# Nanobody substitutions against a Coprothermobacter DNA-binding protein

Target, a DNA-binding protein from Coprothermobacter: MVDKEKVDRYVRLLDLYGKLLGKTEYEVAQAYLYYGLSVIEIASQRGTSRQAVAKQLDSAVRKLEQIEENVGFLRFVDCIVDELPEPEKQRVMRILEEN

Starting nanobody and initial reference, numbered sequentially: QVQLVESGGGLVQTGGSLRLSCAASGRIDDDYAMGWFRQAPGKEREFVSSIYWSDGKAFYANSVKGRFTISRDNAKNTVYLQMNSLKAEDTAVYYCAASKSDFGFQYEEEFYGYWGQGTQVTVSS

All structures and binding outcomes here were computed, and no affinity was measured.

## F59D/D102M/E108T

This mutant badly underperformed the starting design in silico and was dropped. In the reference, CDR2 Phe59 lay against target Val2 and Asp3, while CDR3 Asp102 formed a salt bridge with target Lys6 and Glu108 touched target Val39. The mutant could not be placed reliably. Putting a carboxylate near Asp3 may have hurt, but no substitution was isolated.

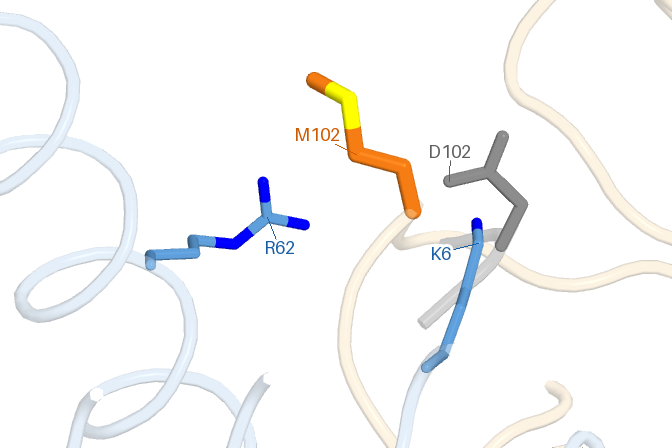
D102M overlaid on the reference pose near target Lys6 and Arg62, with the old side chain gray, the new one orange and target residues blue. Each close-up shows one of several predicted models, with close polar atoms joined by dashes; some don't hold up in repeat predictions, and the text doesn't count them.

## S101K/F103N/F105K

Predicted binding was far weaker, and the reference stood. CDR3 Ser101 had only grazed the target, but Phe103 had covered target Tyr10, Asp58, Val61 and Arg62, and Phe105 had nestled among target Tyr10, Tyr32, Leu57 and Val61. No dependable pose emerged. Lysine plausibly suited the hydrophobic site of Phe105 poorly.

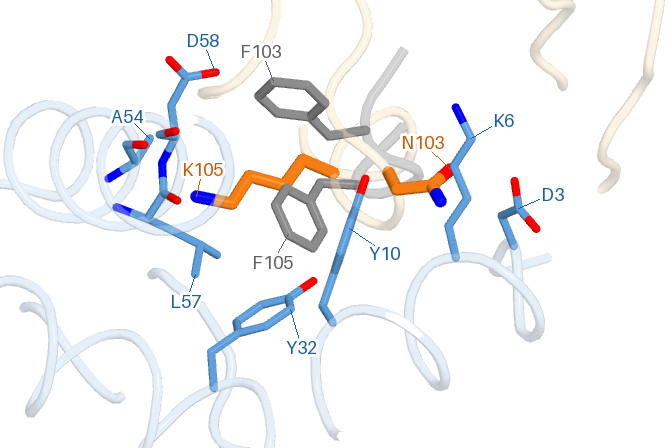
F103N and F105K overlaid on the reference pose, with target residues including Tyr10, Tyr32, Leu57 and Asp58.

## F59M/G104L/F111D

The mutant was rejected after performing far worse in silico, with no trustworthy pose. Besides losing the Phe59 ring, it added bulk at CDR3 Gly104, close to target Asp3, Lys6 and Val7, and put a charge where Phe111 had met target Ala54 and Leu57. Crowding and lost nonpolar contact were both possible causes.

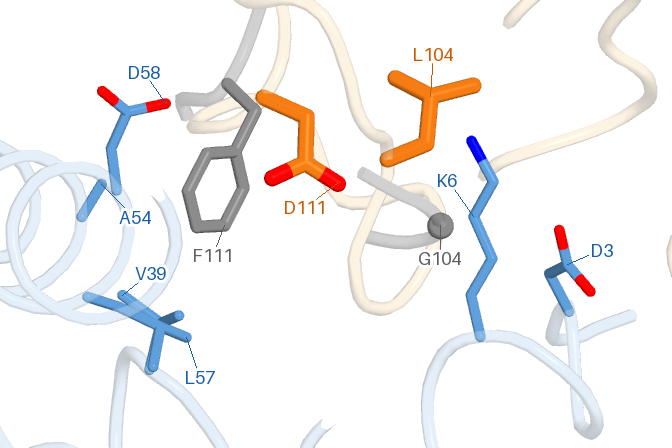
F111D and G104L overlaid on the reference pose, with target residues including Asp3, Lys6, Ala54 and Leu57.

## A33T

A33T was predicted to bind more tightly and became the reference. Neither alanine nor threonine at this CDR1 position touched the target consistently. Elsewhere, binder Phe59 lost contact with target Val2, and binder Glu110 with target Val39. The contacts did not explain the gain.

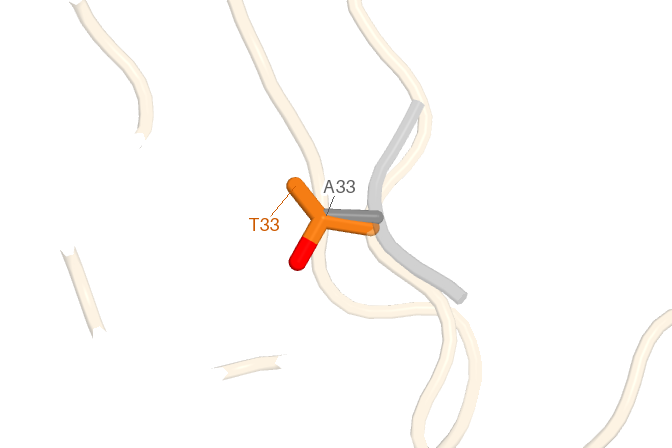
A33T, with no target residue near enough to be drawn.

## F111Y

F111Y greatly underperformed the A33T reference in silico and was not kept. Phe111 had rested on target Val39, Ala54 and Leu57, whereas tyrosine retained only Ala54. Framework Phe47 also lost target Met1. The added hydroxyl probably fitted this nonpolar patch poorly and displaced the ring.

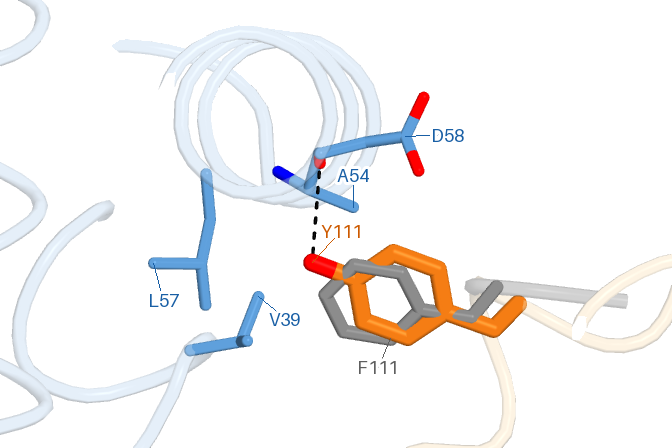
F111Y beside target Val39, Ala54, Leu57 and Asp58.

## Y52F

This substitution was predicted to bind far more weakly and was discarded. CDR2 Tyr52 had hydrogen-bonded to target Asp3 while lying against Asp3 and Lys6. Phenylalanine kept the ring but gave no reliable pose. Since only the hydroxyl was removed, its bond to Asp3 appeared important to this reference.

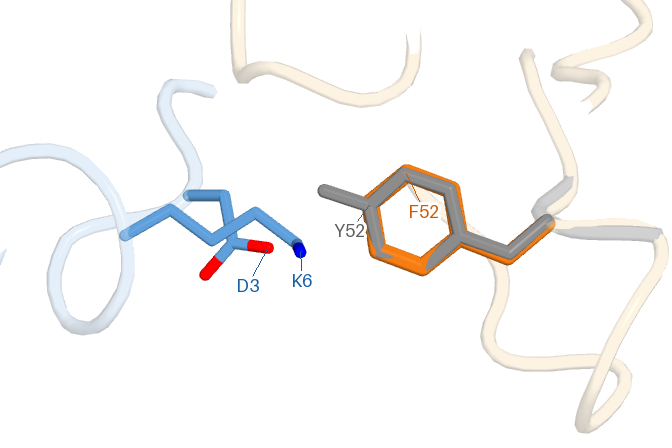
Y52F overlaid on the reference pose beside target Asp3 and Lys6.

## F103R

F103R performed about as well as the reference in silico and was not adopted. Arginine preserved the backbone hydrogen bond to target Tyr10 and traded ring contacts with Tyr10 and Val61 for a salt bridge to target Asp58. It also lay against the like-charged target Arg62, which may have offset that benefit. Elsewhere, binder Phe59 regained target Val2 and binder Glu108 reached target Tyr32. Position 103 seemed not to require an aromatic ring.

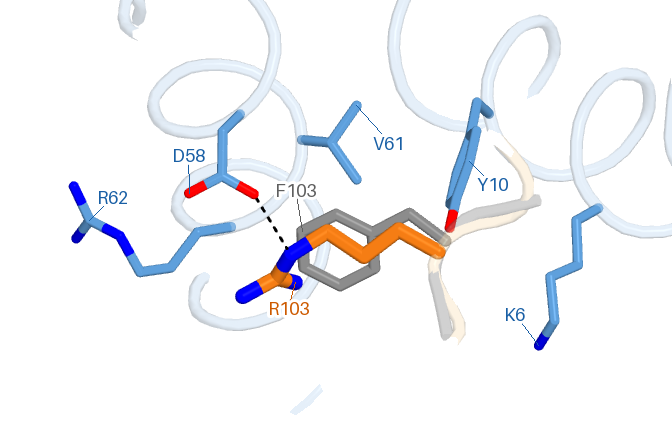
F103R among target Lys6, Tyr10, Asp58, Val61 and Arg62.

## Y52V

With valine at position 52, predicted binding was much weaker, so tyrosine stayed. No credible pose was found. The short, nonpolar side chain could not hydrogen-bond to target Asp3 and presumably covered less of target Lys6.

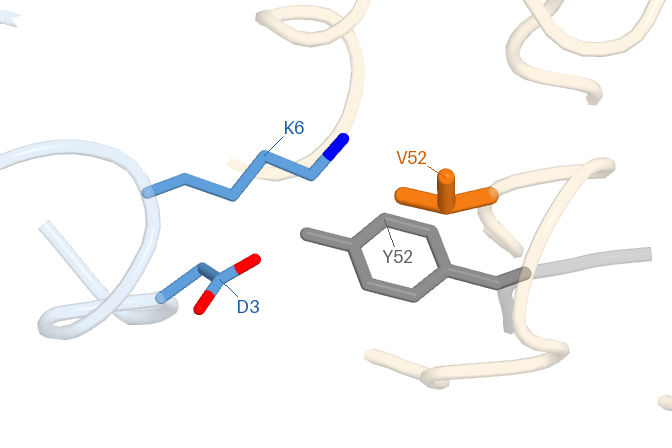
Y52V beside target Asp3 and Lys6.

## Y52R/D102N/F103Y

This combination underperformed severely in silico and was set aside without a reliable pose. It removed the Tyr52 bond to target Asp3, neutralized the binder's partner for target Lys6 and added a hydroxyl near target Asp58. The earlier results made the loss of Tyr52 a plausible cause, though not an isolated one.

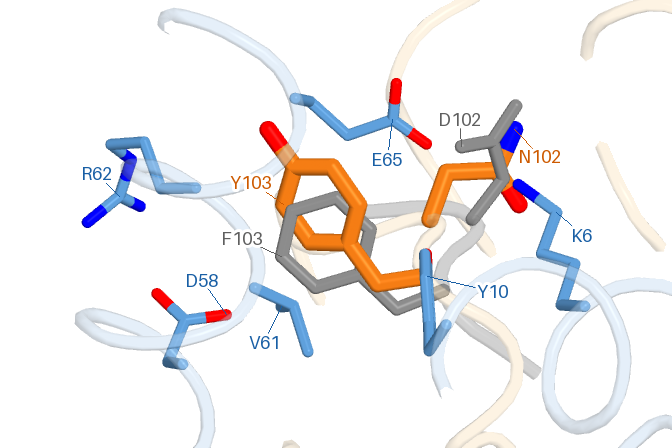
F103Y and D102N, with target residues including Lys6, Tyr10, Asp58 and Arg62.

## Y52E/Q106F/F111Y

The mutant was predicted to bind far more weakly and was dropped, its pose unresolved. Glutamate brought a negative charge toward target Asp3, and phenylalanine could not make the hydrogen bond from CDR3 Gln106 to the backbone of target Met1. F111Y had already been costly alone.

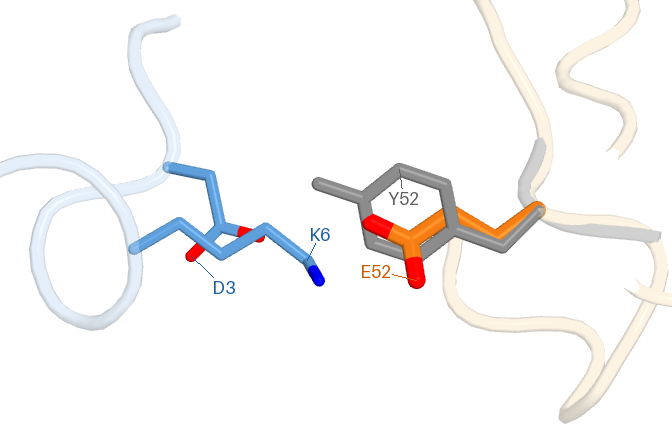
Y52E overlaid on the reference pose beside target Asp3 and Lys6.

## Y52A/F103D/Y107D

Another large drop in predicted binding left the reference unchanged. CDR3 Tyr107 had touched target Met1 and Val2 and hydrogen-bonded to target Tyr32. The mutant lost this ring along with those at 52 and 103, and had no dependable pose. Repulsion between the new Asp103 and target Asp58 may have contributed.

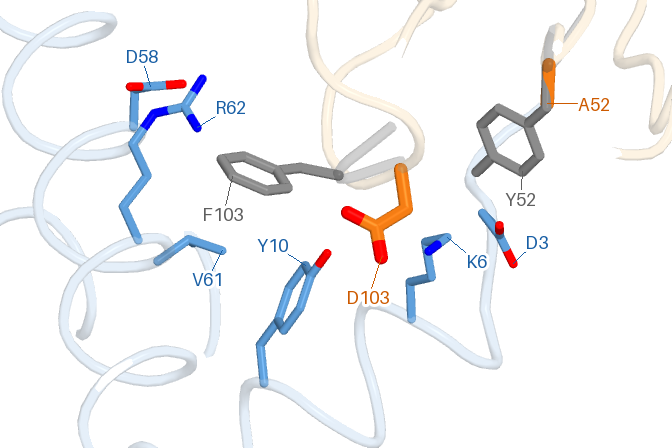
F103D and Y52A overlaid on the reference pose, with target residues including Asp3, Lys6, Tyr10 and Asp58.

## D102N/F103N/G113S

This mutant outperformed the reference in silico, and all three substitutions were carried forward. Asn102 gave up the salt bridge to target Lys6 but kept the backbone hydrogen bond. Asn103 likewise kept its backbone bond to target Tyr10, exchanging the ring contacts for a hydrogen bond to target Asp58. Binder Ser101 now bonded to Asp58 too, while CDR3 position 113 had no consistent contact before or after.

Neutral donors may have suited Asp58 without repelling target Arg62, although the gain could not be assigned to one substitution. D102N and F103N had each appeared in a much poorer mutant, showing how other changes can mask a tolerated one.

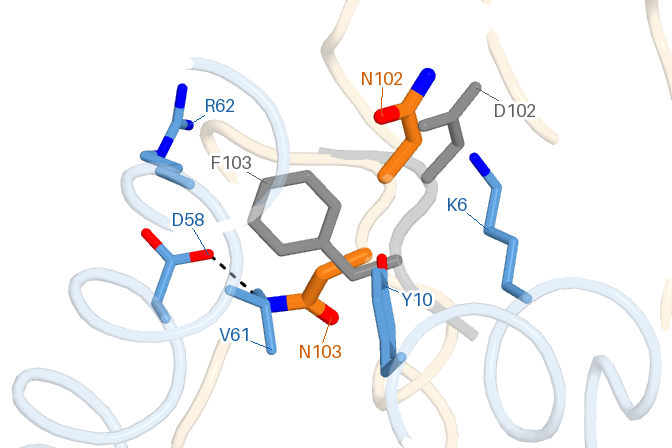
F103N and D102N near target Lys6, Tyr10, Asp58, Val61 and Arg62.

## Y32W/S101T/Y107S

Predicted binding tightened again, making this the new reference. Binder position 32, in CDR1, made no lasting target contact with either ring, and Thr101 retained the hydrogen bond to target Asp58. Ser107 gave up tyrosine's contacts with target Val2 and Tyr32, but hydrogen-bonded to the backbone of target Met1 through both its backbone and side chain.

Binder Gln106 also gained a backbone-to-backbone bond and close contact with Met1, and binder Phe105 reached target Val7. The smaller residue at 107 may have let CDR3 settle against the target's N-terminus, though it was not tested alone.

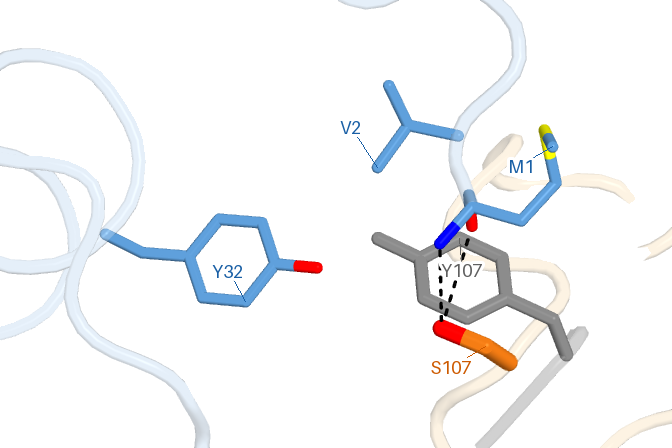
Y107S beside target Met1, Val2 and Tyr32.

## Y52T/N102H/F105Y

Against the updated reference, this mutant greatly underperformed in silico and was rejected. No reliable pose was obtained. Threonine was probably too short to replace Tyr52 at target Asp3, and histidine added bulk beside target Lys6. F105Y brought a hydroxyl into the largely hydrophobic pocket of target Val7, Tyr10, Tyr32, Leu33, Leu57 and Val61.

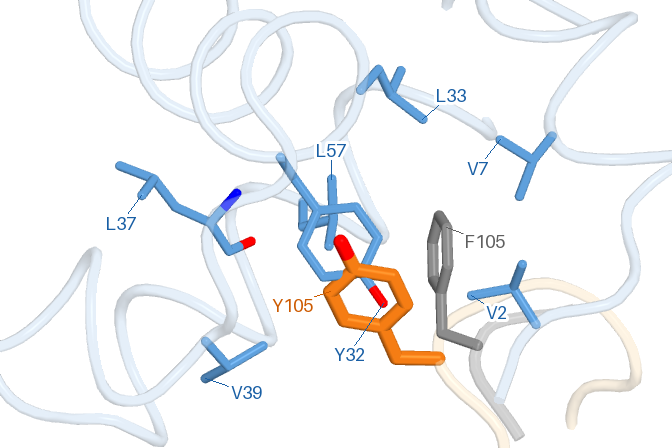
F105Y overlaid on the reference pose, with target residues including Val7, Tyr32, Leu33 and Leu57.

## Y52R/T101S/S107E

These substitutions were predicted to weaken binding sharply, and none was kept. Arg52 made no sustained target contact despite the opposite charge of target Asp3, and Ser101 only brushed target Asp58. Glu107 touched target Met1 and Val2 but lacked serine's hydrogen bonds.

Binder Asn103 gained contact with target Val61, while binder Phe47, Lys57 and Phe105 lost their interactions with target Met1, Asp3 and Val7, respectively. The hold on the target's N-terminal segment appeared to have loosened.

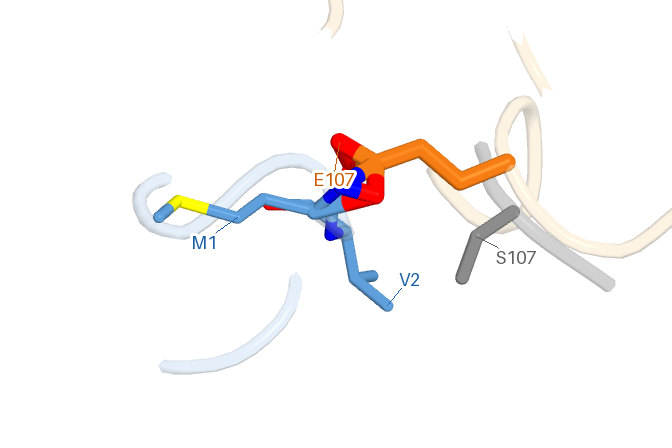
S107E beside target Met1 and Val2.

## Y52P/K57R/S107F

The mutant underperformed in silico, plainly but less severely, and was not retained. Pro52 lost steady contact with the target, while CDR2 Arg57 preserved lysine's salt bridges to target Asp3 and Glu5. Phe107 lay on target Met1 and Val2 without serine's hydrogen bonds.

The backbone bonds from binder Gly104 to Asp3 and from Gln106 to Met1 disappeared, as did the Phe105 contact with target Val7, though Thr101 gained contact with target Asp58. A bulky residue at 107 may have pushed the loop away. The contacts did not show why this mutant fared better than others lacking Tyr52.

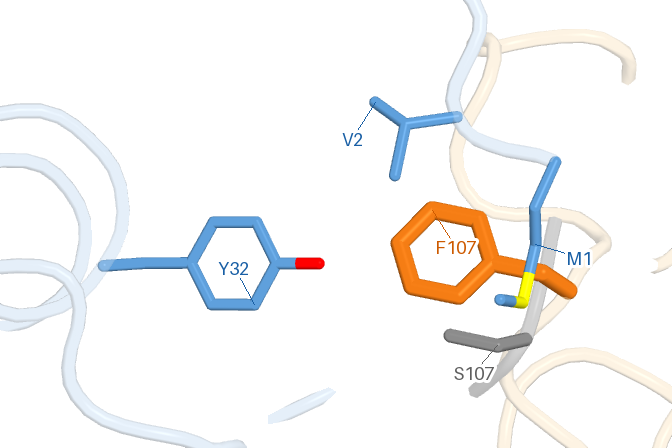
S107F beside target Met1, Val2 and Tyr32.

## T101R/G104D/F105S

Much weaker predicted binding ruled this combination out, and its pose was uncertain. Arginine replaced the compact threonine bonded to target Asp58, aspartate added a like charge where Gly104 had bonded to the backbone of target Asp3, and serine probably left the Phe105 pocket largely empty.

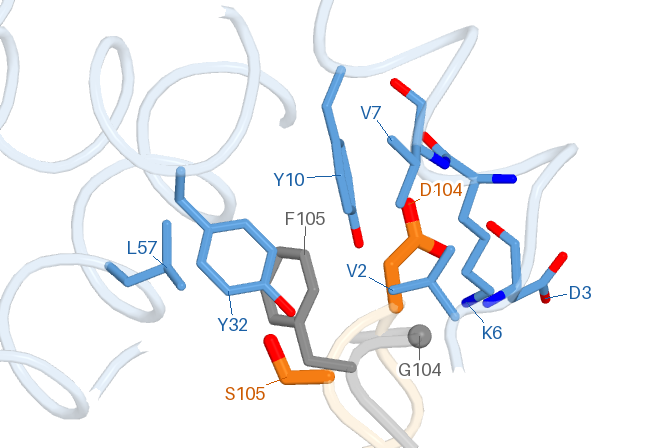
F105S and G104D overlaid on the reference pose, with target residues including Asp3, Val7, Tyr10 and Leu57.

## N102W/G104K/E108A

This mutant fell far below the reference in silico and was discarded, again with no credible pose. Tryptophan and lysine may have crowded the loop where Asn102 and Gly104 had made backbone bonds to target Lys6 and Asp3. Alanine removed the Glu108 side chain, which had hydrogen-bonded to target Tyr32 and touched target Val39.

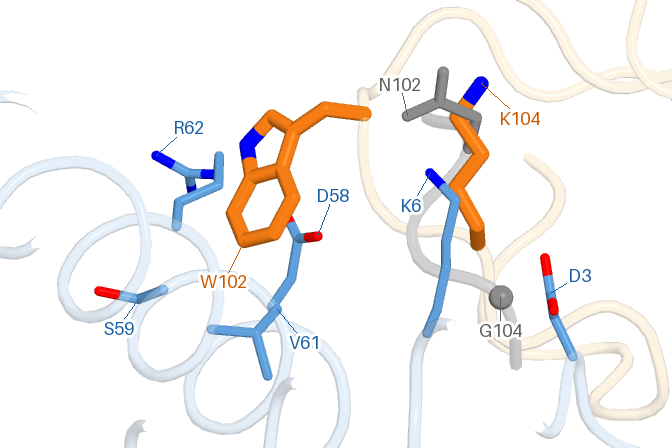
N102W and G104K overlaid on the reference pose, with target residues including Asp3, Lys6, Asp58 and Arg62.

## The best design and the target's preferences

The best design combined Y32W/A33T/S101T/D102N/F103N/Y107S/G113S. It was predicted to bind far more tightly than the starting nanobody, and its interface was modelled with confidence.

Final sequence: QVQLVESGGGLVQTGGSLRLSCAASGRIDDDWTMGWFRQAPGKEREFVSSIYWSDGKAFYANSVKGRFTISRDNAKNTVYLQMNSLKAEDTAVYYCAASKTNNGFQSEEEFYSYWGQGTQVTVSS

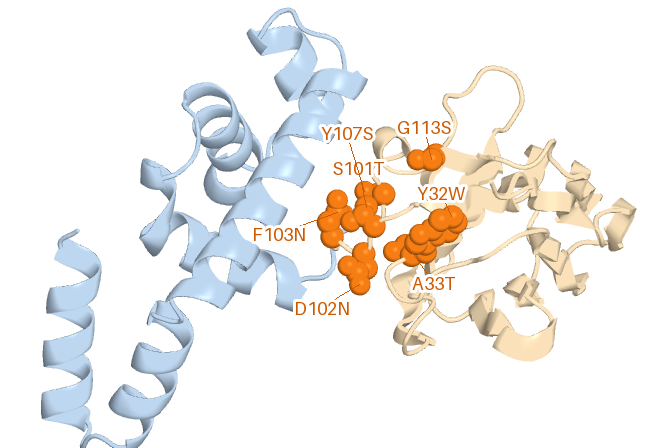
The final complex, with the target pale blue, the binder pale orange and side chains that differ from the start as orange spheres.

The predictions favored close hydrogen bonding to the target's N-terminal segment. Binder Tyr52 supplied a ring and hydroxyl at target Asp3, with Lys57 pairing with target Asp3 and Glu5. Gly104, Gln106 and a small, polar Ser107 ran along the target backbone at Asp3 and Met1, with Phe47 and Phe59 resting nearby.

They also favored phenylalanine at binder 105, in the pocket around target Val7, Tyr10 and Leu57, and at 111, over target Ala54 and Leu57. Neutral polar residues at 101 to 103 suited target Asp58 and Lys6. Binder Glu108 bonded to target Tyr32, and Glu110, never varied, paired with target Arg50.

The clearest changes to avoid were replacing Tyr52 and adding a hydroxyl to Phe111, both supported by single substitutions. The predictions also disfavored side chains at 104, polar groups at 105 and large or acidic residues at 107, although that evidence came only from combined substitutions.